Side-chain swaps in a minibinder against the TipAS antibiotic-recognition domain

The surface this binder covers is a set of helices and loops rich in aromatic and aliphatic side chains, with polar and acidic groups among them. It belongs to the target, a TipAS antibiotic-recognition domain-containing protein from Actinomycetota. The binder, an 80-residue miniprotein, meets it mainly with its strands. All structures and binding changes here are computed predictions, not laboratory measurements.

Target sequence: MHETTFIPGSHYNASYTAEQTNHFTQVFSEITQRMISALGEGLSPGSEPVQEAVRDHYEFVRQFWTPDRETYKSLAMNYILPTELNQHYEGQATGLGQYIYNAVCVFADENL

Starting binder sequence: MLKEDLKELREILKPYKRAYIIEYNNSDYIYAEASEKDLKKIVKILKAYLVFPLAPNFYSVGFRFKGRFYQVVVKVYEEQ

Structure prediction before any mutation:
């Protein structure tokens, strides 16, 4: 039996350094700004600029583990659940959480 | 999440502040808030092998419970 393979740096890592968390923040901010821009332009979640942003996000996720179609969609559910995480994204643009989730679902269905 | 597993996991997480359940589209999710020290304890007690950053101060804690893979979202706060 084979457990989910960890990408280096994620195994037992319950405490990231300040440098690591700054890096994560920069990655998420860059991707999020691309998603906000696309949303503001009225681009569909399946459009090329949006799918490129999702692909960059997926490649970042793969540093920790490799999601399949359903686990990547499950991960993206966290952006729409009624939590402070959703509020973090909604505060940046109305509908952003749902937009990200929809974009992930398109990516997962087409590539995973 | 299985209702039985949800009940057990909620009891396991009860000593760690602000673990609560969110029902969405006929599925249940656990959402927790913890200090960094308590996050480390949660990871240890769940035997989690994945701590994935979802956003600044938000982590998905991935673990296996009775053969099923689950993730619990934890918001990290400064303990004062």
């Amino acid at each position: 039996m084979h457990e989910t393979t960890f990408i280096p740096g994620s195994h037992y890592n319950a405490s990231y350094t300040a440098e690591q968390t700054n890096h994560f923040t920069q990655v998420f901010s860059e991707i999020t700004q691309r998603m906000i821009s696309a949303l503001g332009e009225g681009l569909s979640p399946g459009s090329e600029p949006v799918q490129e942003a999702v692909r960059d996000h997926y490649e970042f996720v793969r540093q920790f583990w490799t999601p399949d179609r359903e686990t990547y969609k499950s991960l993206a559910m966290n952006y729409i659940l009624p939590t402070e995480l959703n509020q973090h994204y909604e505060g940046q643009a109305t509908g952003l959480g749902q937009y990200i989730y929809n974009a992930v679902c398109v990516f997962a269905d087409e590539n995973l | 999440m299985l209702k039985e597993d949800l009940k057990e996991l909620r009891e396991i997480l009860k000593p760690y502040k602000r673990a609560y359940i969110i029902e969405y589209n006929n599925s249940d999710y656990i959402y927790a808030e913890a200090s960094e020290k308590d996050l480390k304890k949660i990871v240890k007690i769940l035997k989690a092998y994945l701590v994935f950053p979802l956003a600044p101060n938000f982590y998905s804690v991935g673990f296996r419970f009775k053969g099923r893979f689950y993730q619990v979202v934890v918001k990290v706060y400064e303990e004062q």

In the starting model, the binder's third strand lays L50, F52, P53 and L54 across target residues including F24, F28, F64, W65 and L75. Neighboring strands cover the target from M77 to L85, where binder K75 forms a salt bridge with target E84. Each trial modifies the template, meaning the best design so far.

Trial 1 swaps F to L at position 58 and Y to A at position 59, in the fourth strand. Binder F58 rests on target E84 and L85, and Y59 on target Y16. Taken as a pair, the swaps are predicted to disfavor binding strongly, and they are dropped. The variant cannot be placed reliably on the target, so its contacts are unknown. Removing adjacent aromatic rings may cost too much packing surface.

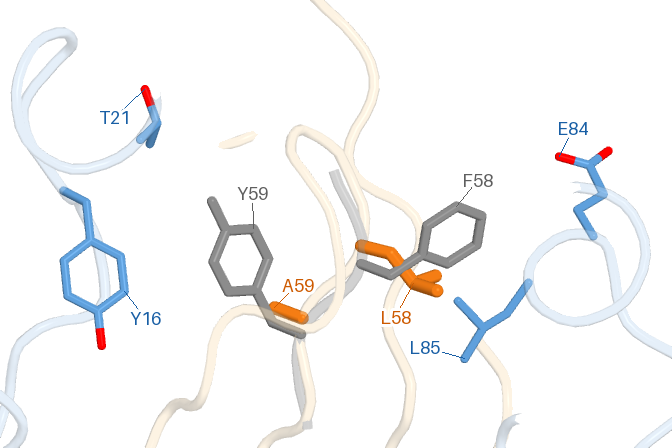
F to L at position 58 and Y to A at position 59, laid onto the earlier pose, with old side chains gray, new ones orange, and target Y16, T21, E84 and L85 blue. Throughout, dashed lines are the polar contacts of just the one model drawn; the description keeps to bonds found in a majority of the models.

Trial 2 swaps Y to R at position 20, in the first strand, and V to A at position 73, in the fifth. Binder Y20 has no consistent partner, while V73 sits against target N78. The computed verdict on this variant is highly beneficial, and it becomes the template. R20 hydrogen-bonds to the backbone of target P82, A73 only grazes N78, and binder F52, P53 and P56 gain packing on target F28, Y16 and T21, respectively. Contact with target F6 is lost. The new hydrogen bond, extra room near N78, or both could be responsible.

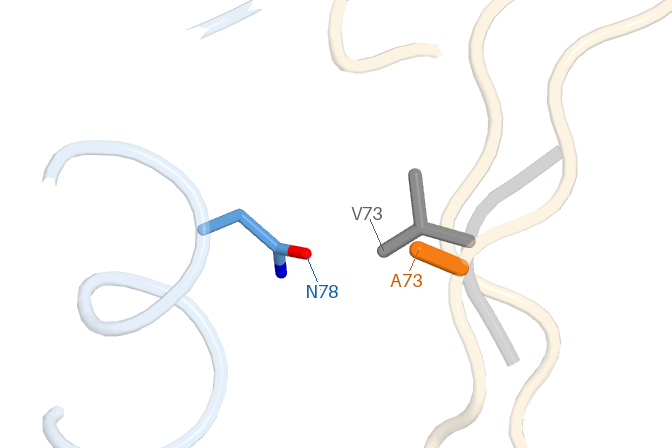
V to A at position 73, with target N78.

Trial 3 swaps L to F at position 39, in the second helix, where the leucine leans on target A14. The short version: likely no change in predicted binding, so the template stays. F39 just brushes target Y12, and binder V51 loses its contact with A14. The larger ring seems to find little to cover.

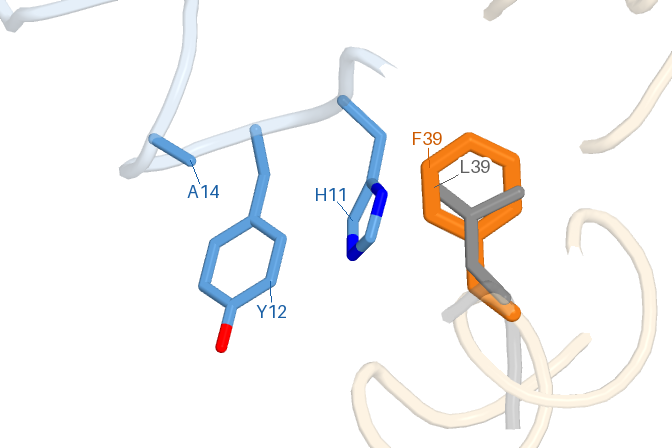
L to F at position 39, with target H11, Y12 and A14.

Trial 4 swaps A to L at position 48 and F to M at position 52. Binder A48, in a loop, skims target Y12, while F52 lies among target F28, V61, F64, W65 and L75. Modelled binding shows a large loss relative to the template, and neither swap is kept. L48 finds no stable partner, and M52 retains the old contacts except F28. The binder shifts, giving up its hold on target P82. Either swap could be behind the movement.

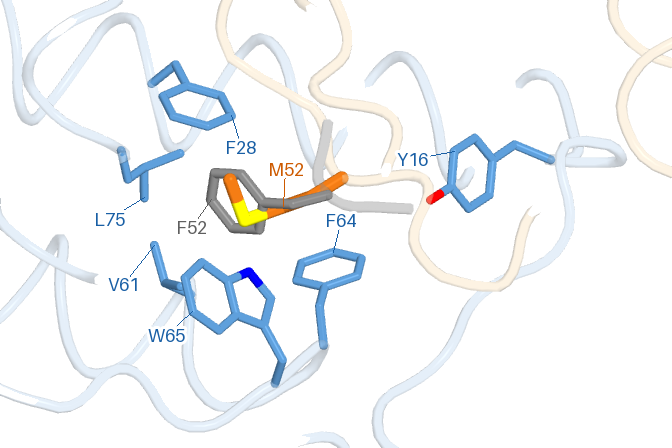
F to M at position 52, with target Y16, F28, V61, F64, W65 and L75.

Trial 5 swaps A to N at position 48, the loop alanine that lightly touches target Y12. Taken on its own, this is predicted to disfavor binding strongly, and alanine stays. N48 makes no lasting contact and the binder shifts again, with I22 leaving target P82 and Y29 trading target L81 for S74. Both larger residues tried here accompany a shift, which suggests that the loop needs a small side chain.

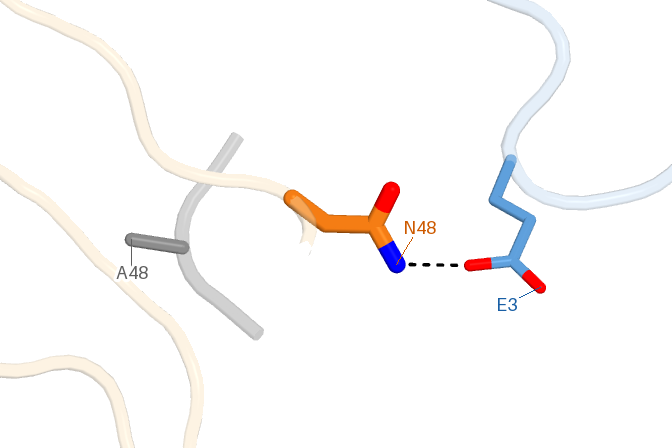
A to N at position 48, with target E3.

Trial 6 swaps P to Y at position 56 and Q to N at position 71. Binder P56, in a loop, contacts target T21. Q71, in the binder's fifth strand, hydrogen-bonds to target S74 and lies against L75. The predicted verdict is highly detrimental, and the pair is discarded. Y56 hardly reaches target T25, and N71 only grazes target N78. The shorter amide probably cannot span the gap to S74, and losing proline may also loosen the loop.

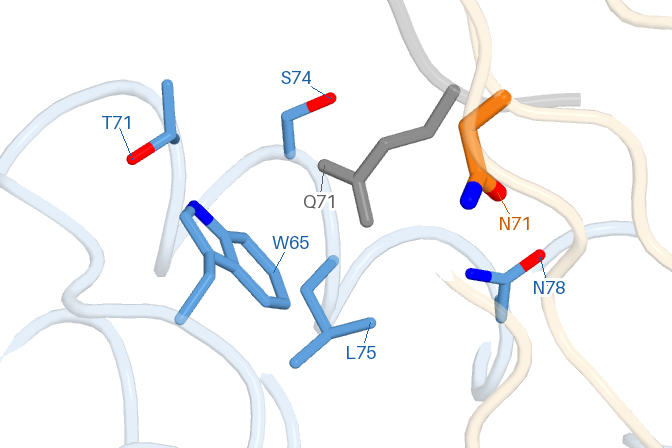
Q to N at position 71, with target W65, T71, S74, L75 and N78.

Trial 7 swaps Y to H at position 29, in the second strand, and E to I at position 36, in the second helix. Binder Y29 covers target M77 and L81, while E36 brushes target S15. In short, predicted binding is much worse, and the template stands. H29 keeps the tyrosine's partners and adds hydrogen bonds to target S74, while I36 has no regular contact. Elsewhere, binder I22, F52 and P53 lose packing on target P82, F28 and Y16, respectively. Those losses may outweigh the added polar contacts.

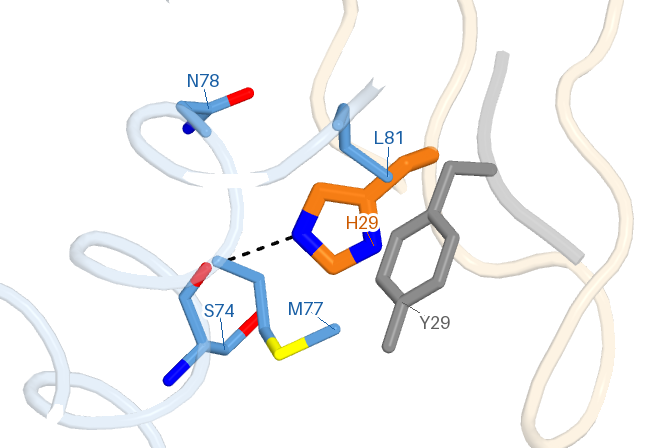
Y to H at position 29, with target S74, M77, N78 and L81.

Trial 8 swaps F to Y at position 52 and F to L at position 58. Binder F52 occupies the hydrophobic patch around target F64 and W65, and F58 now rests on target T83 and L85. The result for computed binding is a large loss, so both phenylalanines remain. Y52 no longer reaches target F28 or V61, and L58 holds only L85. A hydroxyl may be unwelcome in this patch, but the leucine also appears in trial 1 and is equally suspect.

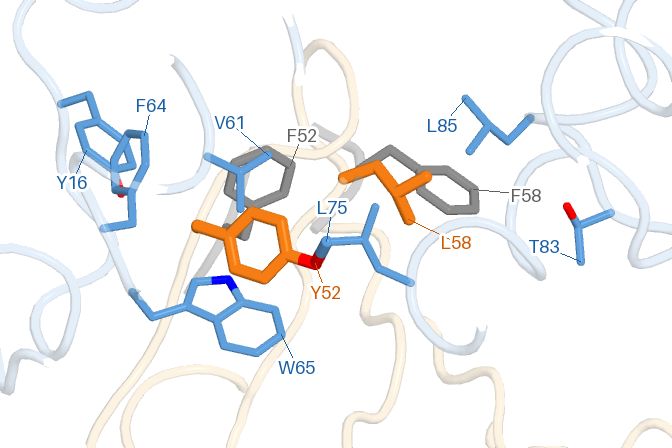
F to Y at position 52 and F to L at position 58, with target Y16, V61, F64, W65, L75, T83 and L85.

Trial 9 swaps K to H at position 40 and F to I at position 52. Binder K40, in the second helix, skims target N13 and A14, and F52 sits in its hydrophobic patch. Taken together, the swaps appear binding-neutral in the model and are not adopted. H40 grazes target Y12 and N13, and I52 packs only against target W65. Binder P53 picks up target F28, while R20 loses its hydrogen bond. The aromatic ring at position 52 seems dispensable, perhaps because neighbors compensate.

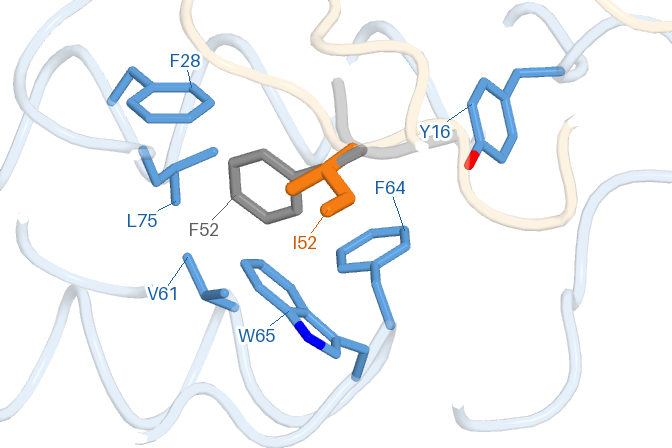
F to I at position 52, with target Y16, F28, V61, F64, W65 and L75.

Trial 10 swaps Q to T at position 71, replacing the glutamine that bonds to target S74 and touches L75. The computed verdict is detrimental, and glutamine stays. T71 makes no persistent contact with the target. As with asparagine, the side chain is probably too short, so polarity without reach is not enough.

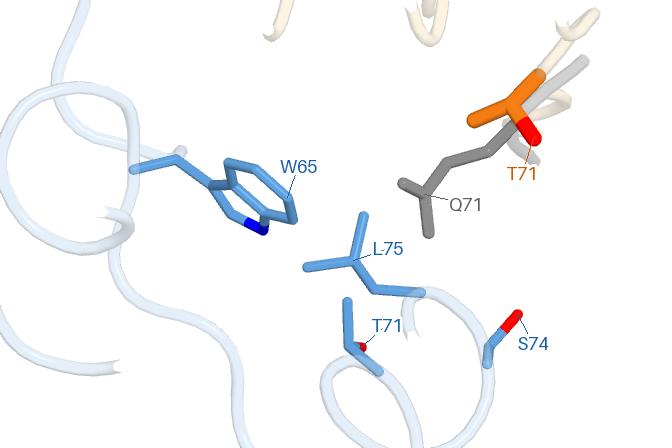
Q to T at position 71, with target W65, T71, S74 and L75.

Trial 11 swaps F to V at position 52, whose ring contacts target F28, V61, F64, W65 and L75. The short version: better predicted binding, and this variant becomes the template. V52 keeps only F64 and W65, but binder P53 gains target F28 and F60 while letting go of Y16. A compact, beta-branched residue suits a strand and may let the proline settle among the target's rings. That would fit the tolerated isoleucine and the poorer methionine and tyrosine variants, although each of those carries a second swap.

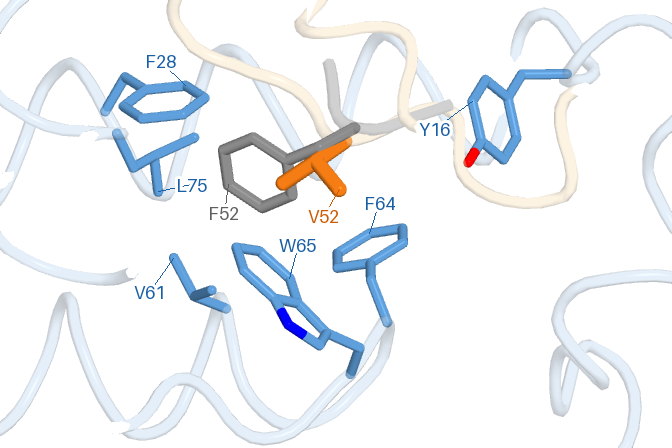
F to V at position 52, with target Y16, F28, V61, F64, W65 and L75.

Trial 12 swaps F to H at position 65, a fourth-strand site with no consistent target contact. Predicted binding shows a loss relative to the template, and the swap is dropped. H65 has no target partner either, and binder Y59 gains packing on target F24. The contacts do not explain the loss, though the phenylalanine might support the binder's own fold.

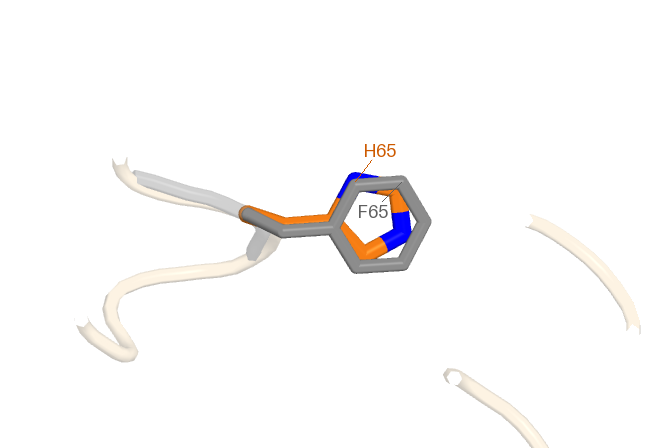
F to H at position 65, with no target residue near enough to draw.

Trial 13 swaps L to F at position 39 again, now on a template whose leucine no longer contacts target A14. On its own, the swap is predicted to be binding-neutral, and the template is unchanged. F39 also lacks a stable target contact, which probably accounts for the indifference.

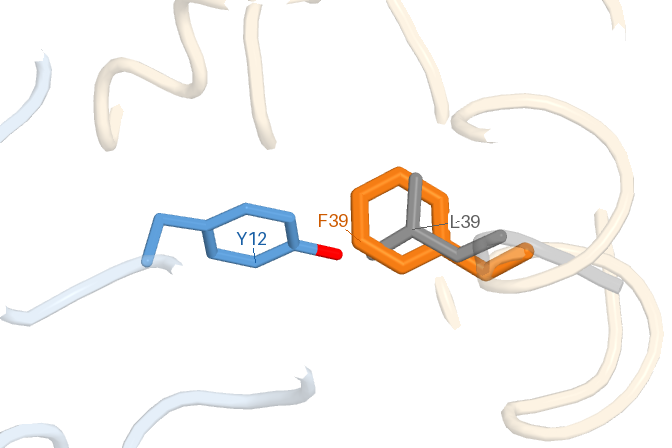
L to F at position 39, with target Y12.

Trial 14 swaps V to Q at position 51, in the third strand. The valine lies against target Y16 and shares a backbone hydrogen bond with it. The modelled verdict is highly detrimental, so valine remains. Q51 preserves both interactions, and binder P56 loses target F28, which hardly explains so large an effect. Valine's preference for strands may help hold this segment in shape.

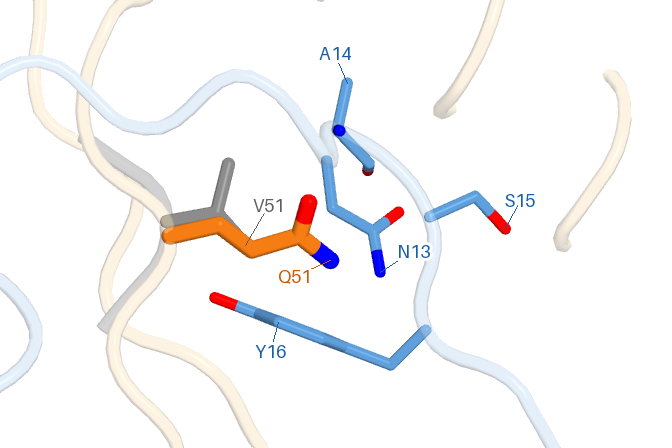
V to Q at position 51, with target N13, A14, S15 and Y16.

Trial 15 swaps P to I at position 53, where the proline nestles among target F24, F28, F60 and F64. In brief, binding is expected to be much worse, and the swap is discarded. No trustworthy arrangement of the complex emerges. Proline's compact ring stacks well on aromatic faces and constrains the backbone, and a bulkier hydrophobic residue probably cannot reproduce that fit.

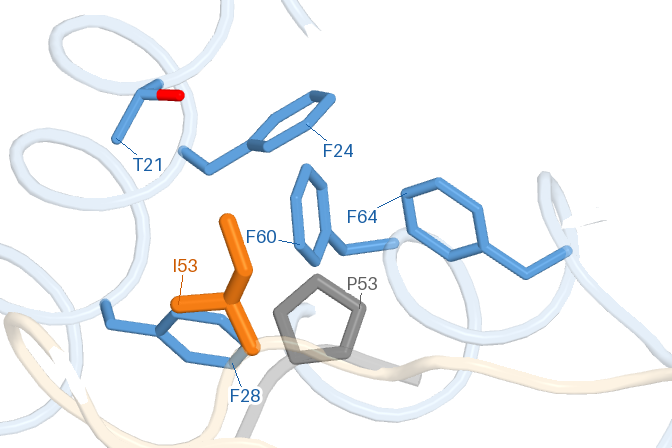
P to I at position 53, with target T21, F24, F28, F60 and F64.

Trial 16 swaps L to F at position 39 and G to R at position 62, the latter in the fourth strand. Neither old residue has a regular target partner. The result for predicted binding is a gain over the template, and both swaps are kept. F39 grazes target A14, while R62 lies against target W65. Binder V52 gains target L75, and Q71 gains hydrogen bonds to target S74. Since F39 alone is neutral on the same template, arginine is the likelier cause, possibly through a cation-pi interaction with the tryptophan.

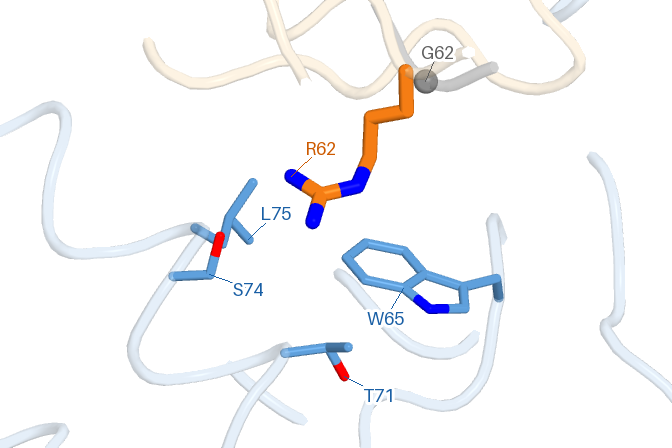
G to R at position 62, with target W65, T71, S74 and L75.

The trial 16 variant is the best design overall, with a confidently modelled interface and far better predicted binding than the start. It carries Y to R at position 20, L to F at position 39, F to V at position 52, G to R at position 62 and V to A at position 73.

Final binder sequence: MLKEDLKELREILKPYKRARIIEYNNSDYIYAEASEKDFKKIVKILKAYLVVPLAPNFYSVRFRFKGRFYQVAVKVYEEQ

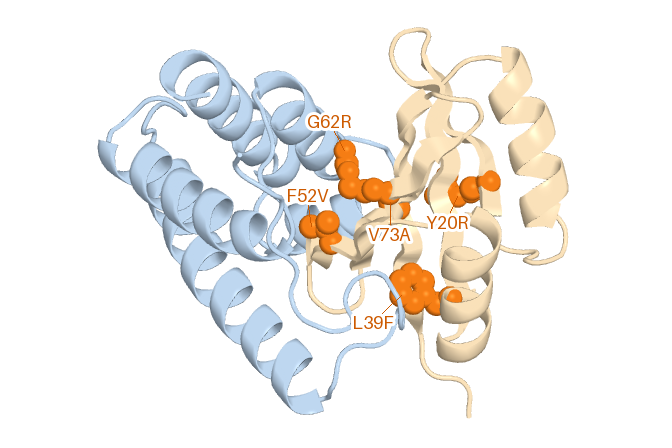
The whole final complex, with the target pale blue, the binder pale orange, and side chains that differ from the start as orange spheres.

Against this target, the predictions favor a strand of compact hydrophobic residues: binder V51 on target Y16, V52 on target F64, W65 and L75, and P53 among the target's phenylalanines. Binder L50 and L54 flank this core, though neither is varied. Around it, the models favor a polar side chain at position 71 long enough to reach target S74, and probably arginine at position 62 over target W65. Arginine at position 20 and alanine at position 73 are favored as a pair. Aromatics at positions 29, 58 and 59 and proline at position 56 look worth keeping, on the evidence of paired swaps only, while position 39 accepts leucine or phenylalanine.

The predictions argue against enlarging binder A48, shortening Q71, or placing glutamine at position 51, isoleucine at position 53 or histidine at position 65. They also caution against choosing a side chain for how much it touches: at position 52, the smaller valine is preferred to phenylalanine, apparently because it lets its neighbor fit better.